# Mutating a minibinder against a Nocardia phosphopantetheine-binding protein

A serine at the start of a helix marks this site on a phosphopantetheine-binding protein from Nocardia. In this family, such a serine typically carries the phosphopantetheine arm.

The target sequence, possibly a single domain of the protein, is: MAGIHEQLTALFVEDLRIERSRITPQTHLVADLGFDSLAFKITLSSIEARFAVKPPEQAAMECTTFDELALLVEECVRAQGVDRSVEPDAG

The starting design, a 64-residue minibinder, is: DNSAANLSGESIDIFESIFKRIFNELYEANGGESLSDEEEREIKIEAWEAAKPEFRKVIAAMKA

In silico complex, binder last:
């Protein structure tokens, strides 16, 4: 948990050029950081690049705060890391 | 074809469009430029929450 939040913070700082001090669990992506469609697209691309997961766009857009987005990424990483990262013959 | 909500970024653009419309309506209804930063923030949050159900309806209609 703490690892994903820290990594997502770094993503925001490095890829979106957001000051680290403005990133808290309660930070509202749109209301506080002014995210527009481009910022969300960059964020999702960076998440895929850094975490090797591809969160559904609808789920990502429903994340209101930084913490909610981080939790979505954690769920995606956890689901991927359990197994089943290859062919669907794990029956 | 994949020009629908599943294409890279289209659903994000749709959400932003809905959000901006609702935000502008609330912003003007509540005083516009005379709003404090905190009041504007609260209106953005309200608009964001209101945009979610409309977004879901639009996406569902595109999938139908």
């Amino acid at each position: 948990m703490a690892g994903i939040h820290e990594q997502l913070t770094a993503l925001f700082v490095e890829d979106l050029r957001i000051e680290r001090s403005r990133i808290t669990p309660q930070t509202h992506l749109v209301a506080d950081l002014g995210f527009d469609s481009l910022a969300f697209k960059i964020t999702l691309s960076s998440i895929e690049a850094r975490f090797a997961v591809k969160p559904p766009e609808q789920a990502a857009m429903e994340c209101t705060t930084f913490d909610e987005l981080a939790l979505l990424v954690e769920e995606c990483v956890r689901a991927q890391g359990v197994d089943r990262s290859v062919e669907p013959d794990a029956g | 074809d994949n020009s629908a909500a599943n294409l890279s970024g289209e659903s994000i653009d749709i959400f932003e469009s809905i959000f901006k419309r609702i935000f502008n309506e609330l912003y003007e209804a509540n005083g516009g430029e005379s709003l404090s930063d905190e009041e504007e923030r609260e209106i953005k949050i309200e608009a964001w929450e209101a945009a979610k159900p409309e977004f879901r309806k639009v996406i569902a209609a595109m999938k139908a």

All structures and outcomes here are computed predictions of the interface; none comes from an experiment.

The binder initially meets the target with two helices. Helix 1 lies against the serine, Ser37, and the target's Phe40, Lys41, Glu57 and Met61. Helix 2 runs from the target's Ala31 and Asp32 past its Thr64 to its Glu62 and Gln58. Each step mutates the best design so far and is compared with it.

## Step 1: F15Y and W48L

F15Y with W48L leaves computed binding about the same, so the starting design stays. On helix 1, Tyr15 still packs against the target's Met61 and adds a hydrogen bond to its backbone. On helix 2, Leu48 keeps only the target's Val30, whereas tryptophan also reached Phe40, Met61 and Thr64. Either the changes offset each other or neither matters much.

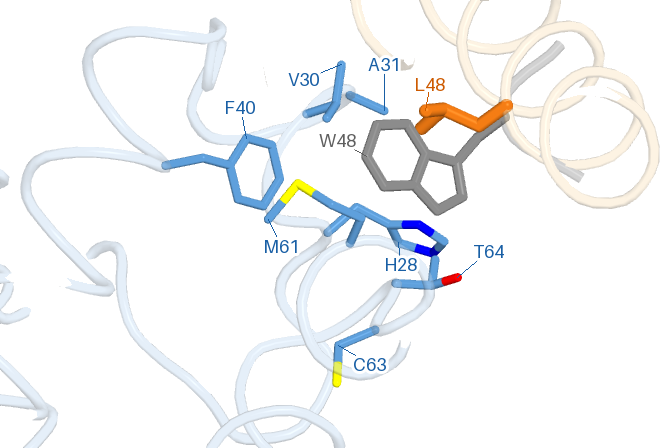
W48L near the target's Val30, Phe40, Met61 and Thr64, with the old side chain gray, the new one orange and target residues blue. The close-ups each come from a single predicted structure, whose polar contacts are dashed; a bond that most other predictions lack is treated as absent in the text.

## Step 2: F15S and K44F

The pair F15S and K44F underperforms badly in silico and is dropped. The binder can no longer be placed reliably on the target. Serine removes the ring that covered the target's Met61, while phenylalanine puts a rigid group on helix 2 where a flexible lysine lay against the target's Ala31. Either could be responsible.

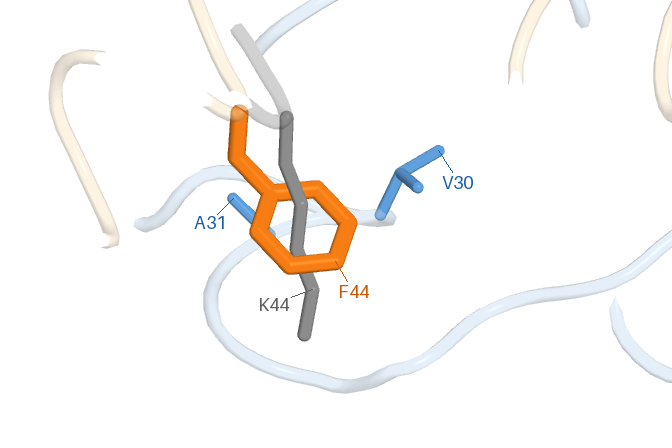
K44F beside the target's Val30 and Ala31.

## Step 3: F15Y and E16M

Computed binding goes up with F15Y and E16M, and both are carried forward. On helix 1, Glu16 hydrogen-bonded to the target's Ser37 but sat close to the like-charged Asp36. Met16 packs against both and reaches the target's Phe40, plausibly replacing repulsion with nonpolar contact. Tyr15 stays on the target's Met61, although the binder's Phe55 loses touch with it.

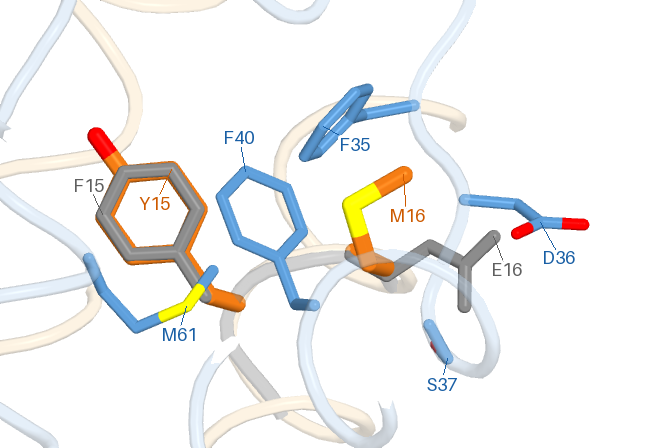
E16M and F15Y with the target's Asp36, Ser37, Phe40 and Met61.

## Step 4: S8E and S11A

S8E and S11A are predicted to improve binding and join the best design so far. Loop position 8 only grazes the target's Glu57, before and after. Early in helix 1, Ala11 packs against that glutamate, which serine by now scarcely reached. Closer packing and alanine's preference for helices may explain the gain, which comes despite a lost hydrogen bond from the binder's Asp13 to the target's Ser37.

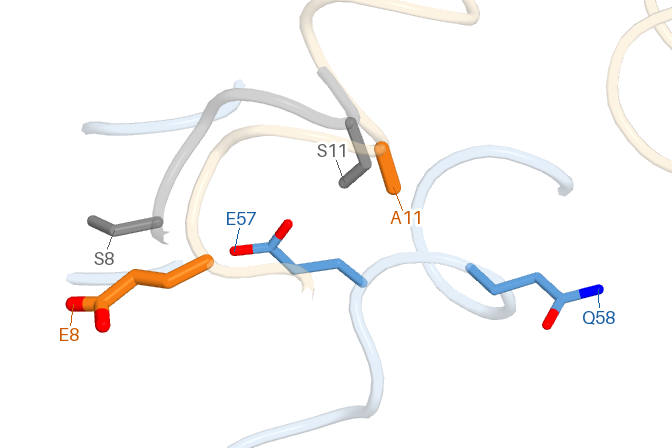
S11A and S8E near the target's Glu57 and Gln58.

## Step 5: Y15L and R56Y

With Y15L and R56Y, computed binding goes down, and neither is kept. Leu15 still packs on the target's Met61. On helix 2, Tyr56 hydrogen-bonds to the target's Glu62 but cannot replace arginine's salt bridge, a plausible cost. Other contacts shift both ways, including loss of the binder's Gly9 backbone hydrogen bond to the target's Glu57.

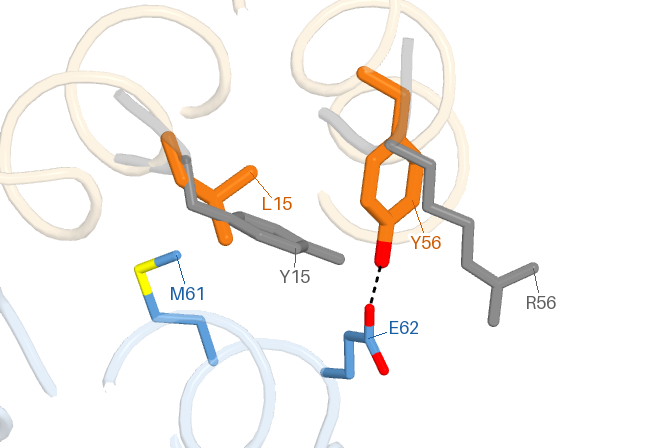
R56Y and Y15L against the target's Met61 and Glu62.

## Step 6: L7I and E8M

The loop mutations L7I and E8M underperform in silico and are set aside. Position 7 remains at the margin of the interface. Met8 gains packing on the target's Leu44 and Glu57 and a backbone hydrogen bond to the latter, while the binder's Gly9 loses its own. These contacts do not clearly explain the decline.

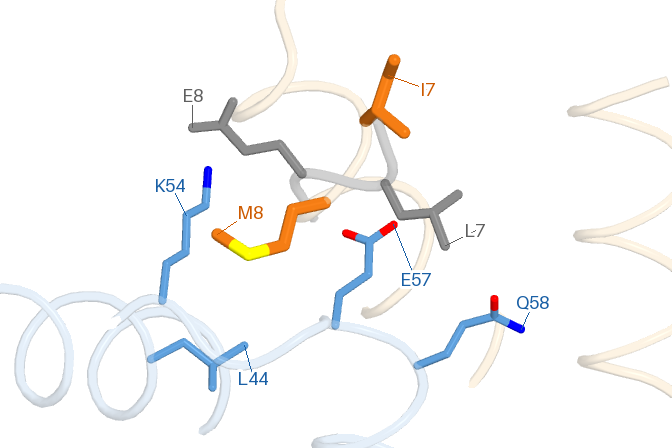
E8M and L7I near the target's Leu44 and Glu57.

## Step 7: D13H and R56E

D13H and R56E are predicted to impair binding severely and are discarded. On helix 1, His13 gives up aspartate's salt bridge to the target's Lys41. On helix 2, Glu56 turns a salt bridge with the target's Glu62 into a meeting of like charges. Losing electrostatic support on both helices probably accounts for the large drop.

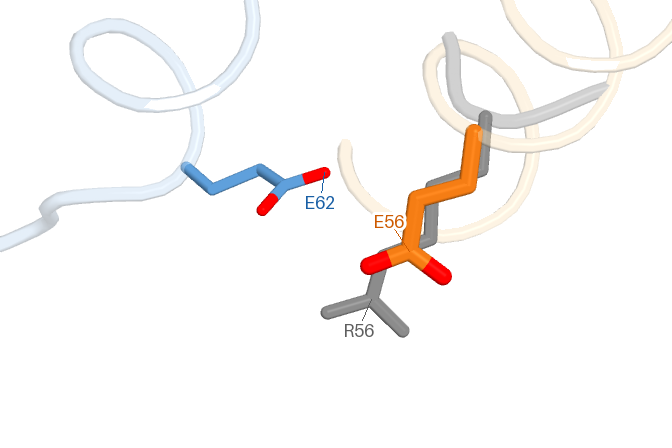
R56E facing the target's Glu62.

## Step 8: K52E and F55Y

Computed binding falls with K52E and F55Y, both on helix 2, so the best design so far stands. Lys52 hydrogen-bonded to the target's Thr64; Glu52 instead brings negative charge near its Glu62, which is probably unfavorable. Tyr55 keeps the target's Gln58 but loses phenylalanine's packing on Met61 and Glu62. The binder's Glu49 and Lys63 also lose hydrogen bonds.

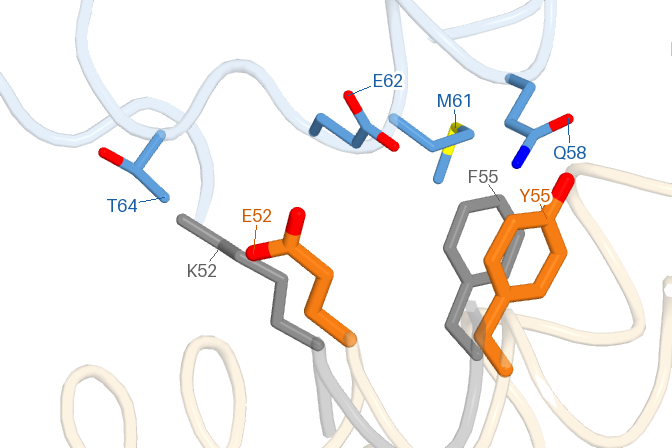
F55Y and K52E with the target's Gln58, Met61, Glu62 and Thr64.

## Step 9: F19P and K52E

Combining F19P with K52E sends computed binding sharply down, and both are abandoned. No dependable binding arrangement emerges. Proline removes the ring that touched the target's Val30 and cannot donate a backbone hydrogen bond within helix 1. Since the previous K52E variant could still be placed, proline is the likelier cause of the collapse.

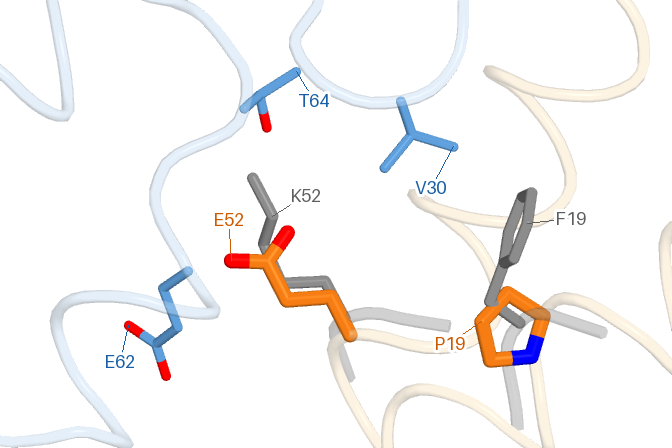
K52E and F19P, overlaid on the earlier design's pose, near the target's Val30, Glu62 and Thr64.

## Step 10: F19Y and W48V

F19Y with W48V outperforms the best design so far by a wide margin in silico and replaces it. Tyr19 keeps phenylalanine's contact with the target's Val30. Val48 also touches Val30 but gives up tryptophan's packing on the target's Phe40, Met61 and Thr64, and the binder's Asp13 regains its hydrogen bond to the target's Ser37. Less bulk might let the helices settle better, but leucine brought no gain in step 1, so neither size alone nor the contacts explain this result.

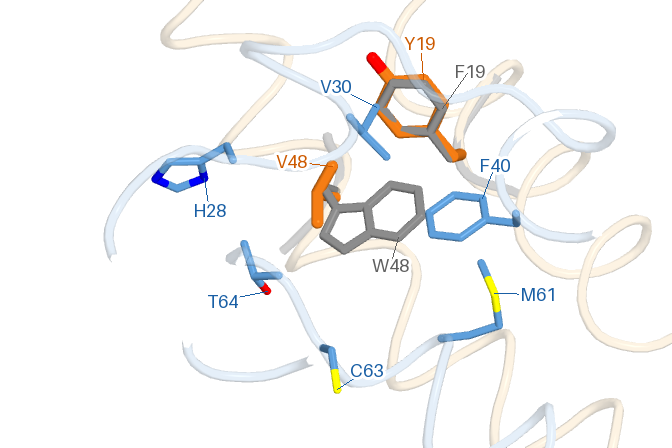
W48V and F19Y around the target's Val30, Phe40, Met61 and Thr64.

## Step 11: I12F and K52R

A steep fall in computed binding follows I12F and K52R, and neither is retained. On helix 1, Phe12 meets the same target residues as isoleucine: Ser37, Phe40, Lys41, Leu44, Glu57 and Met61. Arg52 trades a hydrogen bond to the backbone of the target's Glu62 for a salt bridge. The binder's Glu49 and Phe55 lose contacts, perhaps because the larger ring at position 12 crowds its pocket and displaces the binder.

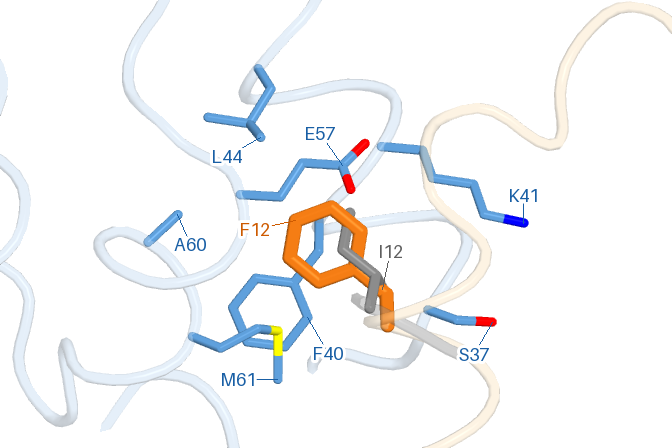
I12F among the target's Ser37, Phe40, Lys41, Leu44, Glu57 and Met61.

## Step 12: D13N and E49K

D13N and E49K make little difference in silico and are not adopted. Asn13 hydrogen-bonds to the target's Lys41, replacing aspartate's salt bridge and its bond to Ser37. On helix 2, Lys49 loses glutamate's hydrogen bond to the target's Thr64, while contacts around the target's Glu57 rearrange. A neutral polar partner for that lysine appears adequate here.

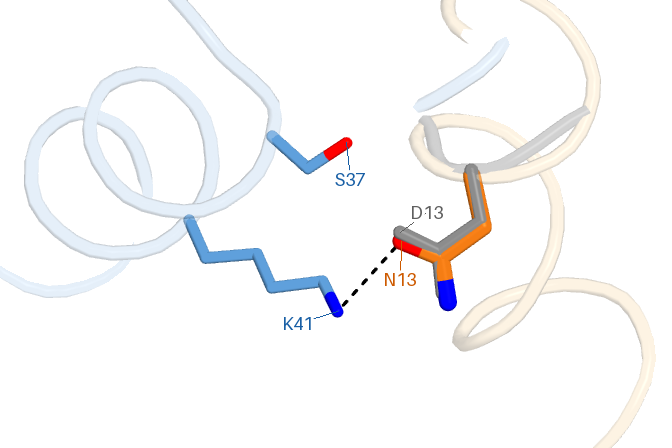
D13N beside the target's Ser37 and Lys41.

## Step 13: E49Q and K52R

Predicted binding holds steady with E49Q and K52R, leaving the best design so far unchanged. Gln49 preserves the hydrogen bond to the target's Thr64. Arg52 keeps lysine's contacts and adds a salt bridge to the target's Glu62 and a hydrogen bond to its Cys63 backbone. Arginine thus seems tolerated, which points toward I12F as the main problem in step 11.

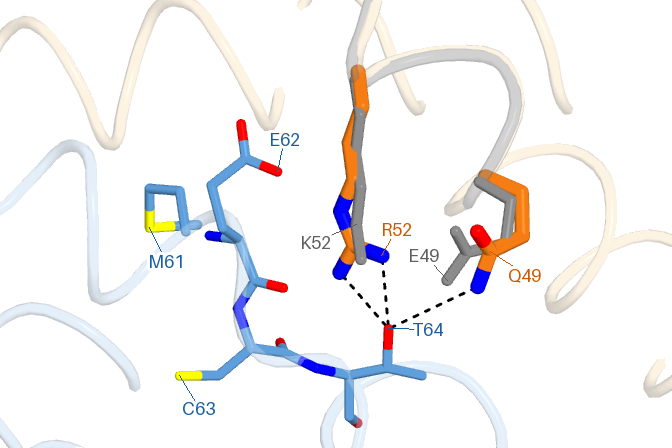
K52R and E49Q near the target's Glu62, Cys63 and Thr64.

## Step 14: E49L and I59V

The helix 2 mutations E49L and I59V are predicted to impair binding and are left behind. Leu49 loses the hydrogen bond to the target's Thr64, and Val59 still packs on the target's Gln58 with a shorter side chain. Lys49 lost the same bond without evident harm, so reduced packing at 59 or an exposed leucine at 49 is a likelier explanation.

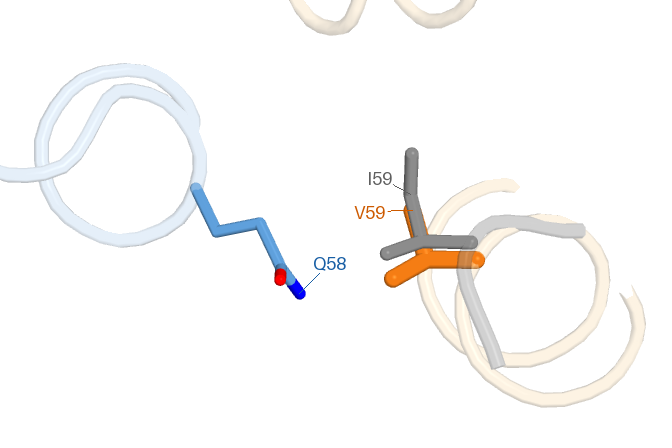
I59V against the target's Gln58.

## Step 15: Y15F and A64Q

Y15F and A64Q together outperform the best design so far in silico, and both are kept. Phe15, the original residue, packs on the target's Met61 as tyrosine did, and the binder's Met16 now reaches it too. The binder's terminal position 64 has no lasting target contact with either side chain. Closer nonpolar packing may help, though the two mutations' effects cannot be separated.

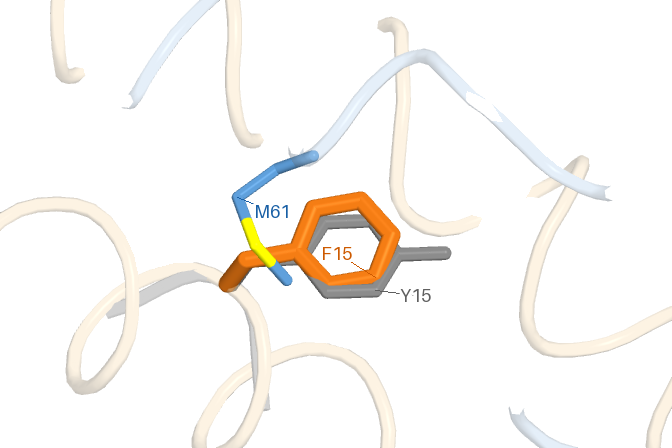
Y15F against the target's Met61.

## Step 16: A11G and F55E

Computed binding drops heavily with A11G and F55E, which are rejected. Gly11 loses alanine's packing and backbone hydrogen bond to the target's Glu57 and may loosen helix 1. Glu55 hardly reaches the target's Gln58 and Met61, which phenylalanine covered, and brings charge to a partly nonpolar patch. The binder's Met16 and Lys63 also lose their contacts with that patch.

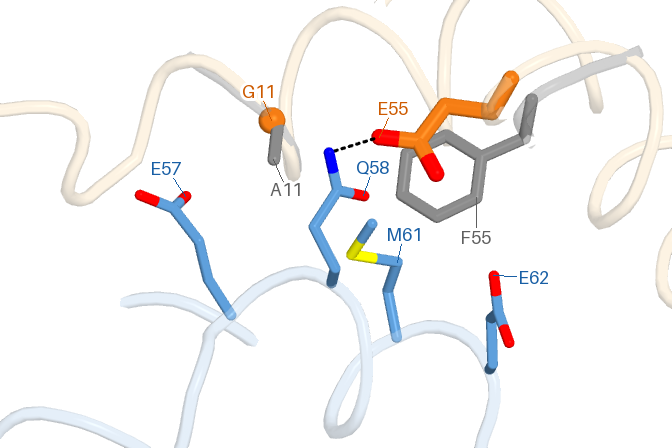
F55E and A11G near the target's Glu57, Gln58 and Met61.

## Step 17: E49R and K63A

E49R with K63A performs about equally in silico and is not carried forward. The binder loses its hydrogen bonds from position 49 to the target's Thr64 and from position 63, late in helix 2, to the target's Gln58. Its Met16 also leaves the target's Met61. These contacts appear individually modest in value.

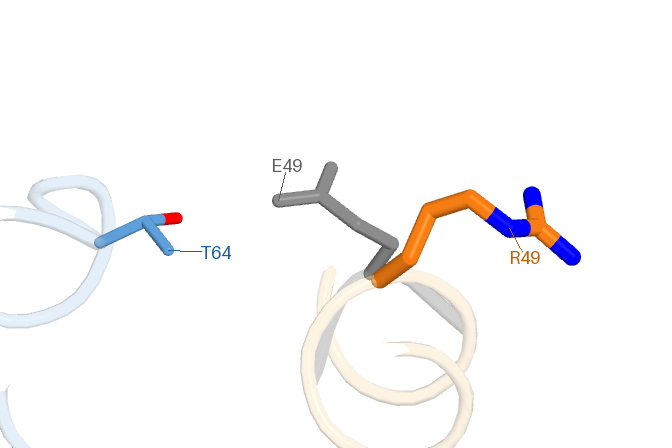
E49R near the target's Thr64.

## Step 18: E8D and F55Y

E8D and F55Y underperform in silico and are not kept. Asp8, like glutamate, only skims the target's Glu57. Tyr55 retains packing on the target's Gln58 and Met61 and adds a hydrogen bond to the Gln58 backbone, while the binder's Met16 loses Met61. Both variants with Tyr55 decline, suggesting a poorly accommodated hydroxyl, though neither isolates it.

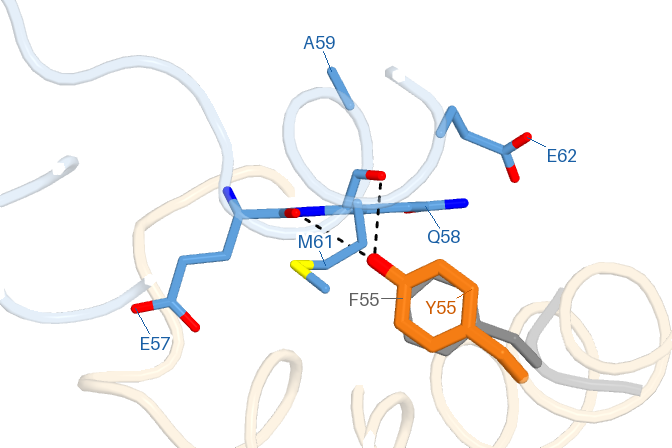
F55Y beside the target's Gln58 and Met61.

## The resulting design

The best design overall comes from step 15 and carries S8E, S11A, E16M, F19Y, W48V and A64Q. It far outperforms the start in silico, and its interface is predicted with confidence.

Its sequence is: DNSAANLEGEAIDIFMSIYKRIFNELYEANGGESLSDEEEREIKIEAVEAAKPEFRKVIAAMKQ

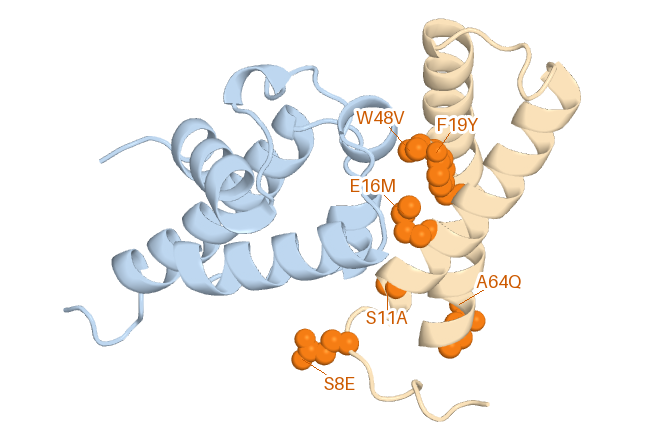
The whole complex, with the target pale blue, the binder pale orange and side chains that differ from the start as orange spheres.

## What this target wants from a binder

Because mutations came in pairs, individual preferences remain inferences. The predictions favor a nonpolar core, with the binder's Ile12 between the target's Phe40, Leu44 and Met61, and its Phe15 and Phe55 on that methionine. They favor methionine at binder position 16, over the target's Asp36, Ser37 and Phe40, and alanine at 11, against its Glu57. The largest gain pairs the binder's Tyr19 and Val48 at the target's Val30.

Around this core, the predictions favor complementary polar groups: aspartate or asparagine at binder position 13 for the target's Lys41, and lysine or arginine at 52 and arginine at 56 for its Glu62. The binder's Ile59 on the target's Gln58 is worth retaining, while positions 49 and 63 appear more forgiving. The binder's Arg41 and Ile45, against the target's Asp32 and Ala31 respectively, are untested.

The predictions disfavor acidic side chains near the target's Asp36 or Glu62, an aromatic ring at binder position 12, tyrosine or glutamate at 55, and helix-weakening glycine at 11 or proline at 19. Serine at 15 combined with phenylalanine at 44 is also best avoided. Additional contacts alone are no guarantee of better computed binding.